# Fitting a minibinder to a bacterial mobilization protein

The surface this binder covers is built around an exposed edge of β-strand, with a helix bearing aromatic and basic side chains on one side and a proline-dotted loop and short helix on the other. It belongs to a bacterial mobilization protein, and the 69-residue minibinder meets it with a short strand and two helices. All structures and outcomes here come from a computer model judging predicted interfaces, and none is measured.

Target sequence: MNQKTLFFSHGDKGGCGKSVLAMLIVERLLADGKIVHLIESDPSQPDLAMRYANDKSVINGFLSLNQAGDAENAISRFNAWLENRGGDNVVVNLPAGASETLDDLGDLLSDVCTALDYRLVVTYSLEKNIMAANMLDESLDNGLMSLILPENRFVVYPEFKGDAKDFAWYEHAARQKYEVGEIAVPAMKSTAAWKTLESTPGRLSVLSDKSLGRPKGWMITDQSSLFRFYKAAMTAIEPLFGHE

Starting binder: SMSAFADLNAMQQHLEKAKSPARREAMLEFFKLVFEKDPDGDKEEQADMMRKLKEKAAEVDAQQALDGQ

Co-folded model of the target and the binder:
Amino acid sequence: MNQKTLFFSHGDKGGCGKSVLAMLIVERLLADGKIVHLIESDPSQPDLAMRYANDKSVINGFLSLNQAGDAENAISRFNAWLENRGGDNVVVNLPAGASETLDDLGDLLSDVCTALDYRLVVTYSLEKNIMAANMLDESLDNGLMSLILPENRFVVYPEFKGDAKDFAWYEHAARQKYEVGEIAVPAMKSTAAWKTLESTPGRLSVLSDKSLGRPKGWMITDQSSLFRFYKAAMTAIEPLFGHE
Amino acid sequence: SMSAFADLNAMQQHLEKAKSPARREAMLEFFKLVFEKDPDGDKEEQADMMRKLKEKAAEVDAQQALDGQ
Repeated sequence: MNQKTLFFSHGDKGGCGKSVLAMLIVERLLADGKIVHLIESDPSQPDLAMRYANDKSVINGFLSLNQAGDAENAISRFNAWLENRGGDNVVVNLPAGASETLDDLGDLLSDVCTALDYRLVVTYSLEKNIMAANMLDESLDNGLMSLILPENRFVVYPEFKGDAKDFAWYEHAARQKYEVGEIAVPAMKSTAAWKTLESTPGRLSVLSDKSLGRPKGWMITDQSSLFRFYKAAMTAIEPLFGHE
Repeated sequence: SMSAFADLNAMQQHLEKAKSPARREAMLEFFKLVFEKDPDGDKEEQADMMRKLKEKAAEVDAQQALDGQ
């Protein structure tokens, strides 16, 4: 089945959590042999897009939602692209602070996705604090997350910030109020290995594969740490792909 | 039109946010790779977009030079 899927990596703050999740979604699609449109919408965070600059299975795109008064035109151009060209697998890395824009304009995107038979999947990457939990509650109640089918919307606990139980959302009164998936994305424990990964472009599946050799300048433990992280992360995000 | 969704305004914002001429040049080389990867892209439209992006980078370079004086 050729299911068309649009993934939005969303969250209130902290581009690292949203960008890491977007990267993992791309990696899972690439592991499945897919062509991926990776759309960057945070102009201050180019590193994700640049990781795949030389990968012919990744088609880079650029969207701007940050300019007041121009966001609807940007969404209209994006919707026209989905309708006329599109791709089977589109991953959008949303900027921090996009909630108000998407709460106002998400229905335009949702309508086009429904008409074009795109499975619209939204992940909301959390911060630990109560303000982030309250913003998620608002989005699930009457914002972007409220427009997404229950089986296609997910709250994400980025474990580099702590265990899931340490997030305000975990004990939040509203947590039981909604039908929404929850996933915890593992952290690479080694800071040195993570820094090495950040400076080395290319697929995690390739960089971590010992049968393809060790990347130049990498320690053995860097590659082993990446492999452990990659396998755990692919398992953790599998629910995003559960009905494929 | 191109197969990739490459909004010119979004790409120009990346050039504005880059903090040095060297970073803007790296971004332009990255944009060139983005267009070269697109097998269905319109070569003339891509060339026109690259021209506009190079012009934007030069504008940002010039403005930052004036601000530093």

Each mutant changes the binder and is compared with the incumbent, the best design so far.

## The N-terminal loop

The first change is p.Met2Lys, at a residue whose backbone hydrogen-bonds to target Arg85. It is predicted to be harmless, and the starting design remains the incumbent. Lysine only grazes target His37, Ile59 and Arg85, which suggests the lost bond matters little.

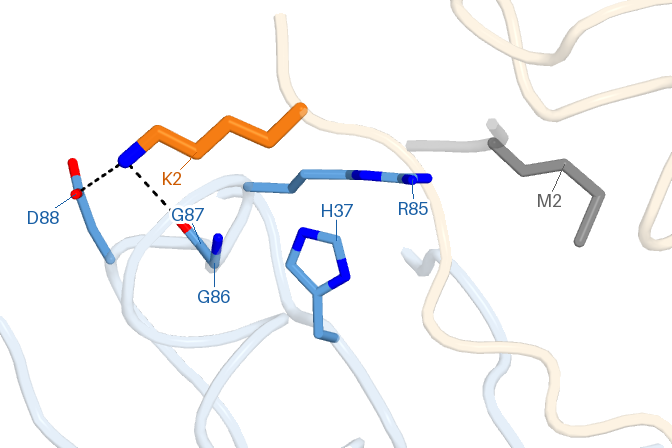
Binder change p.Met2Lys near target His37 and Arg85, with the old binder overlaid on the new pose, the old side chain gray, the new one orange and target residues blue. Each close-up shows one of several predicted models, with close polar atoms joined by dashes; some don't hold up in repeat predictions, and the text doesn't count them.

Next, p.Met2Gln joins p.Ser3Met, where serine's backbone bonds to target Trp81. The prediction is about level, so neither is kept. Gln2 rests against target Ile59, while Met3 retains the backbone bond and leans on target Arg85. This loop seems to accommodate varied side chains.

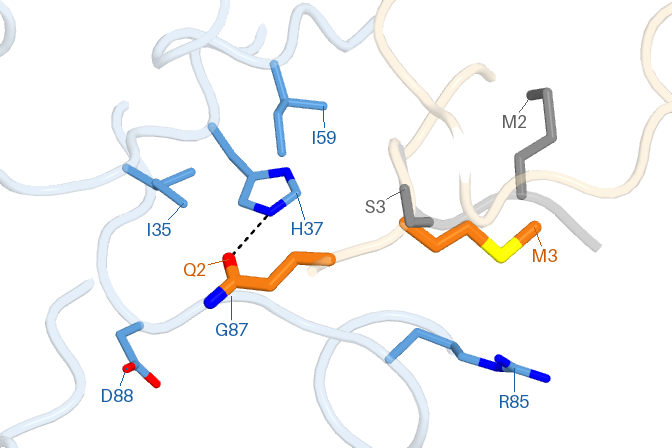
Binder changes p.Met2Gln and p.Ser3Met near target His37, Ile59 and Arg85.

## The helices and the target's strand edge

In the first helix, p.Gln13Glu comes with p.His14Met. Gln13 touches target Pro43 and hydrogen-bonds to Ser64; His14 bonds to the target's Pro43 backbone and lies against Pro43, Pro46 and Phe62. The modelled interface improves, making this mutant the incumbent. Glu13 adds a bond to target Asn66, and Met14 keeps histidine's packing partners without its hydrogen bond. Flexible, nonpolar methionine may suit those rings better, though either change could be responsible.

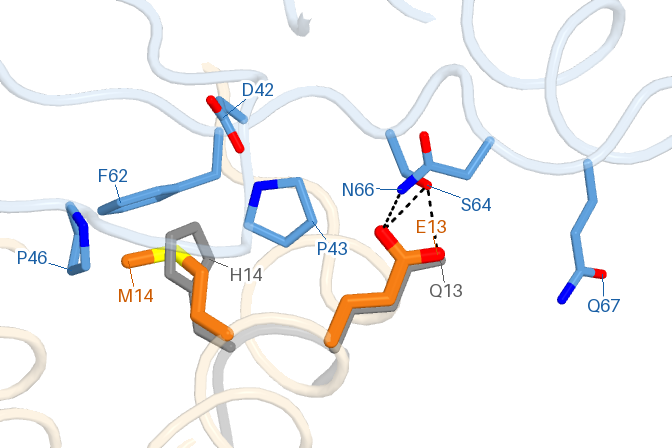
Binder changes p.Gln13Glu and p.His14Met among target Pro43, Pro46, Phe62, Ser64 and Asn66.

The changes p.Ala6Gly and p.Val34Leu affect a strand residue that brushes target Phe62 and a second-helix residue resting on target Asn60 and Phe62. This mutant is far less likely to bind, by the model, and is dropped. No reliable pose emerges, so any explanation is tentative: glycine could loosen the strand, or leucine could crowd the interface.

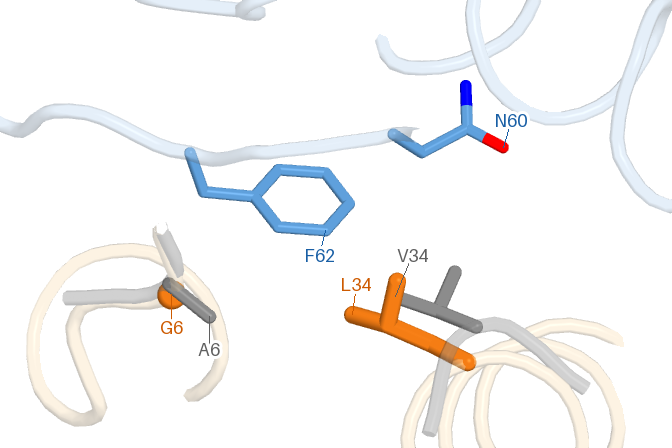
Binder changes p.Ala6Gly and p.Val34Leu with target Asn60 and Phe62.

With p.Glu13Asp and p.Leu33Asn, the mutant shortens the side chain that bonds to target Ser64 and Asn66, and replaces a leucine that skims target Ala53 and Asn54. It comes out behind in the prediction. Asp13 still touches target Pro43 but loses both bonds, while Asn33 gains one to target Asn54. Shorter reach may contribute, as may the weak helix-forming tendency of both new residues.

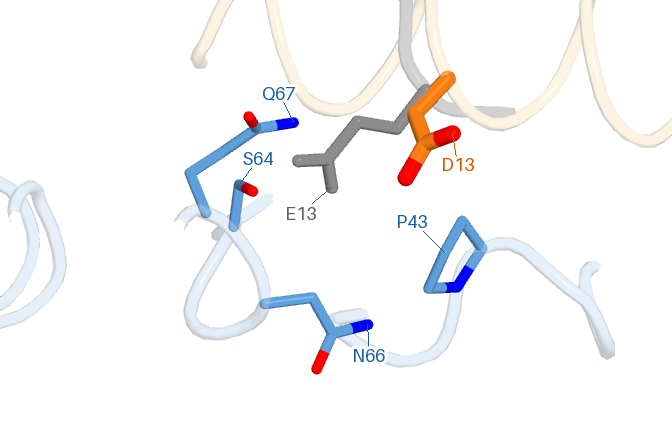
Binder change p.Glu13Asp beside target Pro43, Ser64 and Asn66.

Binder Met11 lies against target Phe62, and p.Met11Phe puts a ring in its place. The modelled interface deteriorates sharply. Phe11 still meets that partner and binder Phe5 picks up target Ile39, but binder Ala10 loses target Leu63 and binder Phe31 loses target Phe62. The rigid ring probably displaces its neighbours where methionine can bend around them.

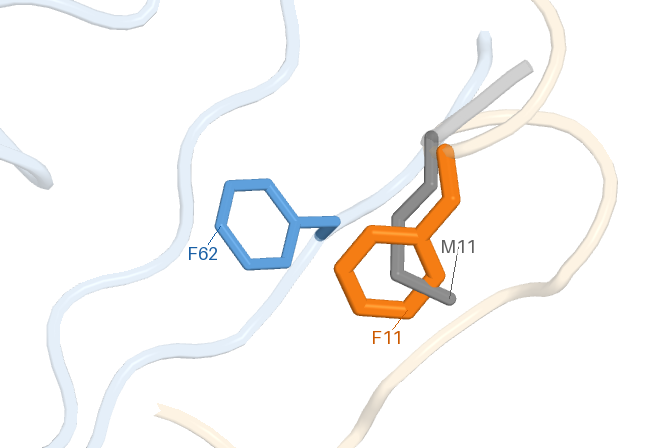
Binder change p.Met11Phe next to target Phe62.

Then comes p.Lys37Val, in the second helix. Lysine hydrogen-bonds to the target backbone at Tyr52, Ala53, Asp55 and Val58, and also to Asn60. The change is predicted to be harmful. Valine hardly reaches target Ala53 and Val58, and new contacts at the binder's N-terminus do not compensate. The site likely wants a long hydrogen-bond donor to meet its backbone carbonyls.

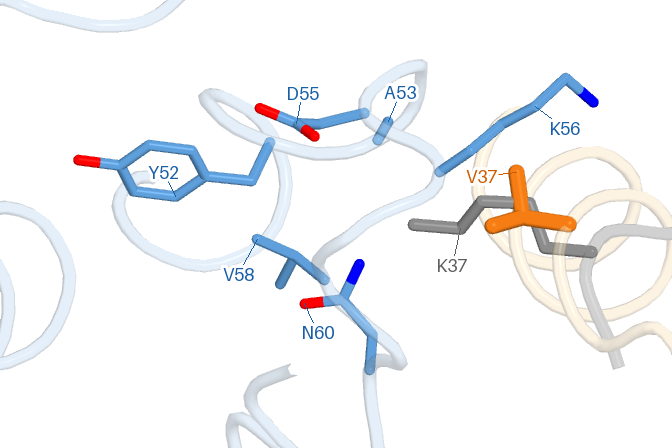
Binder change p.Lys37Val by target Tyr52, Ala53, Asp55, Val58 and Asn60.

On its own, p.Val34Tyr enlarges the residue sitting on target Asn60 and Phe62. The mutant falls far behind in the prediction. Tyrosine touches the same pair, while binder Lys37 loses its bond to target Asn60 and binder Asp7 gains one to the target's Ser64 backbone. Those shifts hardly explain so large a drop, though limited room would fit both this result and the earlier leucine mutant.

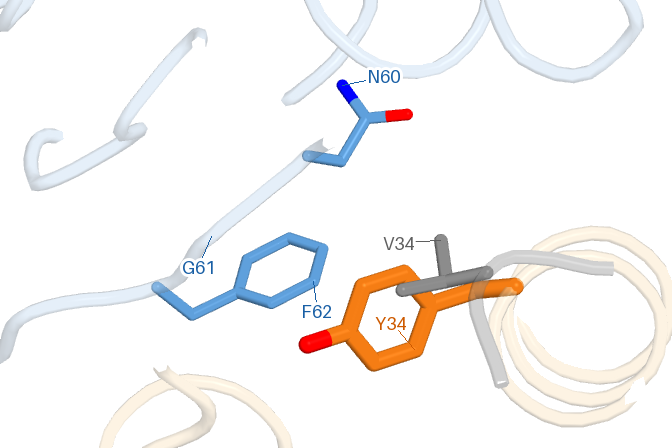
Binder change p.Val34Tyr against target Asn60, Gly61 and Phe62.

## The proline loop and the backbone pocket

Now p.Ala6Leu is paired with p.Lys17Phe. The alanine only brushes target Phe62, and the lysine lies along target Pro43 and Ser44. Together they are predicted to be helpful, and both enter the incumbent. Leu6 now nestles against target Phe62, while Phe17 keeps lysine's partners. Extra nonpolar burial and an aromatic ring against proline are both plausible gains, but their shares cannot be separated.

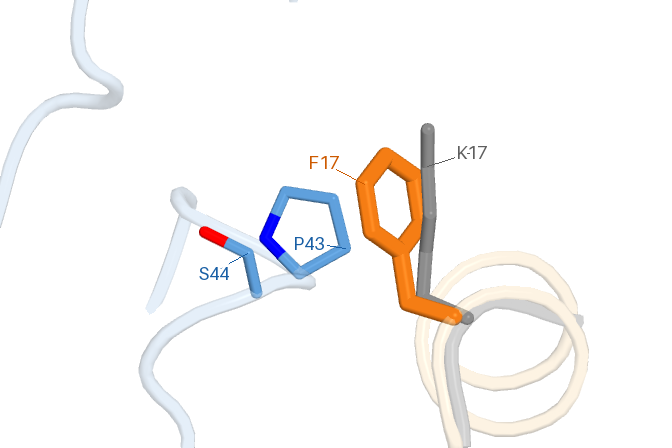
Binder change p.Lys17Phe beside target Pro43 and Ser44.

The pair p.Arg23Tyr and p.Lys37His replaces an arginine salt-bridged to target Asp47 and the lysine that bonds into the pocket of target backbone. Binding becomes much less likely, by the model. Tyr23 hydrogen-bonds to target Asp47 and touches Met50, but His37 makes only glancing contact with target Ala53 and Asn54. Like valine, histidine seems too short, although the tyrosine may share the blame.

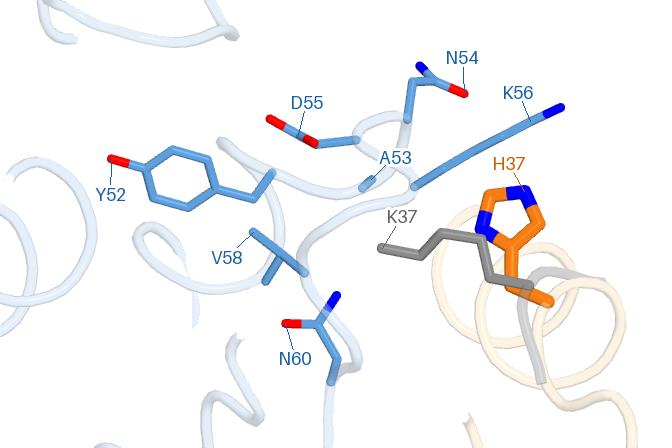
Binder change p.Lys37His near target Ala53, Asn54, Asp55 and Val58.

Two hydroxyl groups arrive with p.Ala4Ser and p.Phe17Tyr. Ala4 sits at the fringe of target Ile59, Asn60 and Trp81, and Phe17 covers target Pro43 and Ser44. The modelled interface is essentially unchanged, and the incumbent stands. Ser4 bonds to the target's Asn60 backbone and Tyr17 packs as phenylalanine does, so either ring appears acceptable.

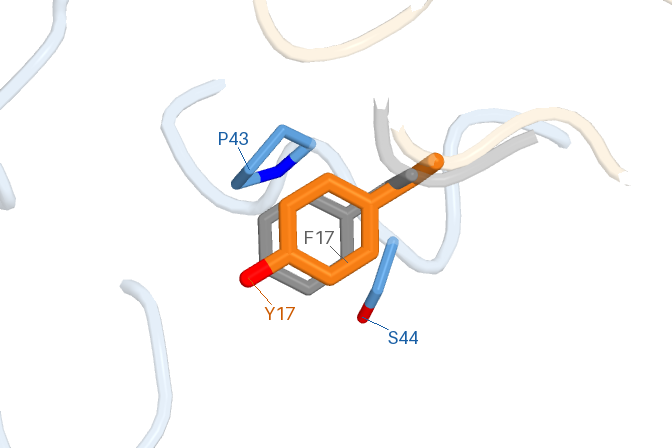
Binder change p.Phe17Tyr beside target Pro43 and Ser44.

Both p.Glu13Gln and p.Arg23Ser remove charges, from the partner of target Ser64 and Asn66 and the partner of target Asp47, respectively. The combination is predicted to be harmless and is not adopted. Gln13 keeps the Ser64 bond and its contact with target Pro43, while Ser23 has no stable partner. The salt bridge looks dispensable, and the result hints that Met14 supplied the earlier gain.

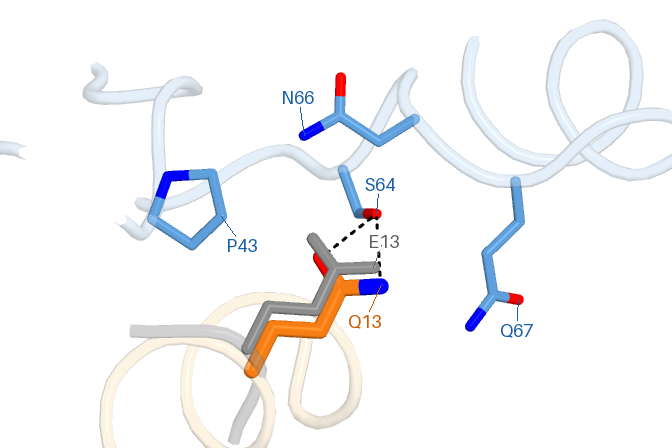
Binder change p.Glu13Gln with target Pro43, Ser64 and Asn66.

Another mutant combines p.Glu13Ile, at that same hydrogen-bonding position, with p.Phe30Ser, where the ring spans target Ala49, Met50, Ala53, Asn60 and Phe62. It draws roughly level in the prediction, leaving the incumbent in place. Ile13 touches only target Pro43, and Ser30 only target Met50. Binder Met14 reaches target Glu40, and binder Val34 trades target Phe62 for Ala53. The contacts do not explain why so much can be lost, but they caution against blaming the Asp13 mutant's setback on missing hydrogen bonds alone.

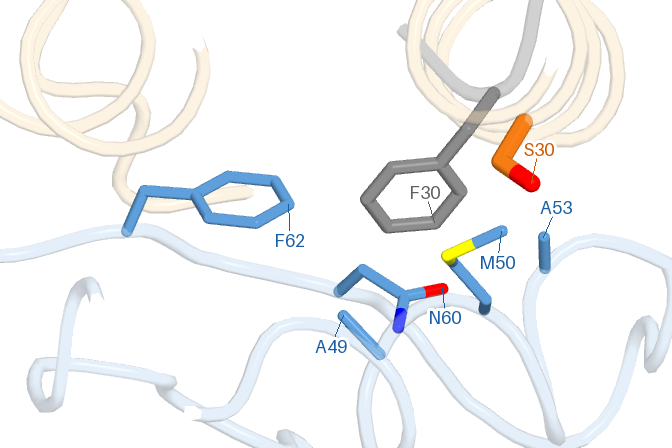
Binder change p.Phe30Ser facing target Ala49, Met50, Ala53, Asn60 and Phe62.

## The binder's strand and second helix

In the strand, p.Phe5Ala accompanies p.Leu6Asn. Phe5 pairs backbone to backbone with target Phe62 and fits among Phe62, Leu63, Arg77, Phe78 and Trp81; Leu6 also rests on target Phe62. The changes are predicted to be severely harmful. Ala5 loses the pairing and merely skims the target, and Asn6 holds no lasting contact. A new salt bridge from binder Asp38 to target Arg85 apparently cannot replace the hydrophobic anchor.

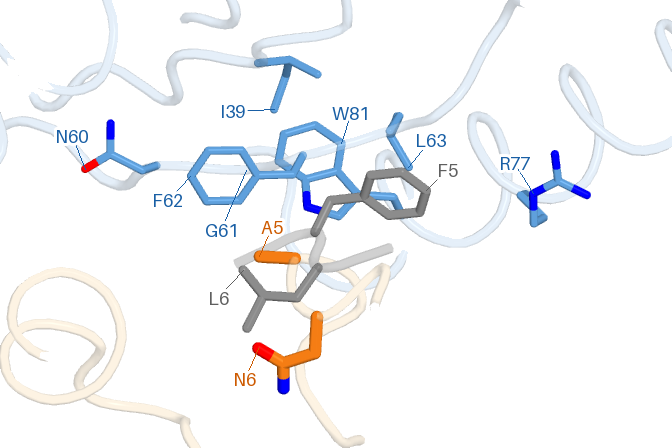
Binder changes p.Phe5Ala and p.Leu6Asn among target Phe62, Leu63, Arg77 and Trp81.

The same phenylalanine is the subject of p.Phe5Val, alongside p.Ser3Tyr, where serine hydrogen-bonds to target Trp81 and Arg85. The modelled interface deteriorates. Val5 preserves the strand pairing and touches target Ile39, Leu63 and Trp81, but misses Arg77 and Phe78, while Tyr3 loses serine's bonds. Valine probably underfills the site, though the loop change may also cost something.

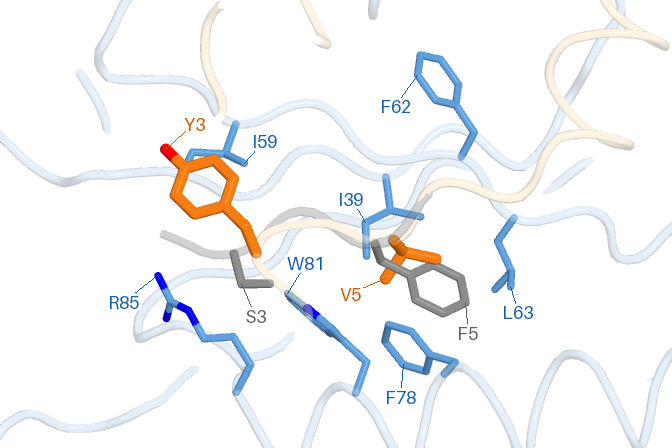
Binder changes p.Ser3Tyr and p.Phe5Val near target Ile39, Phe62, Leu63, Trp81 and Arg85.

With p.Lys37Arg, a guanidinium group replaces the amine that bonds to the target's backbone pocket and Asn60. The mutant comes out ahead in the prediction and becomes the incumbent. Arg37 bonds to the target backbone at Ala53, Asp55 and Val58, giving up Tyr52 and Asn60. Binder Asp7 exchanges a salt bridge with target Arg77 for contact with Leu63, and binder Val34 leaves target Asn60 and Phe62. The contact list alone does not explain the gain, but arginine's reach and broad donor group may suit these carbonyls better.

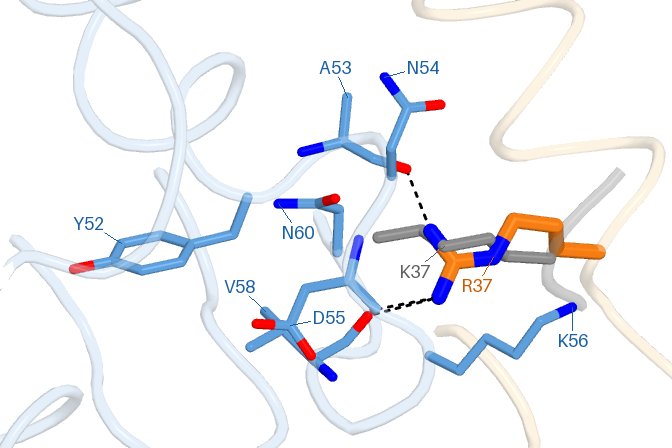
Binder change p.Lys37Arg with target Tyr52, Ala53, Asp55, Val58 and Asn60.

## What this surface wants

The best design carries p.Ala6Leu, p.Gln13Glu, p.His14Met, p.Lys17Phe and p.Lys37Arg. It finishes far ahead of the start in the prediction, with a confidently modelled interface.

Final binder: SMSAFLDLNAMQEMLEFAKSPARREAMLEFFKLVFERDPDGDKEEQADMMRKLKEKAAEVDAQQALDGQ

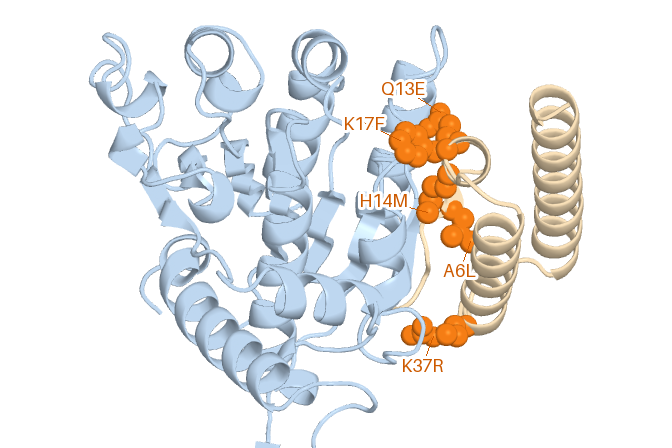
The final complex, with the target pale blue, the binder pale orange and side chains that differ from the start as orange spheres.

The predictions favor a binder that pairs its strand with target Phe62, through the backbones of positions 5 and 7, and surrounds that ring with nonpolar side chains. The preferred combination has phenylalanine at binder position 5, leucine at 6, methionine at 11 and 14, and an aromatic residue at 17 against target Pro43. Binder position 37 needs a long, positively charged donor for the target's backbone pocket, with arginine predicted to beat lysine.

Binder positions 2, 13, 23 and 30 look more forgiving in the model, although none accepts a proven free-for-all: only a few substitutions are sampled, mostly in pairs. The predictions argue against bulky rings at 11 and 34, short side chains at 37, and stripping hydrophobic bulk from the strand at 5 and 6.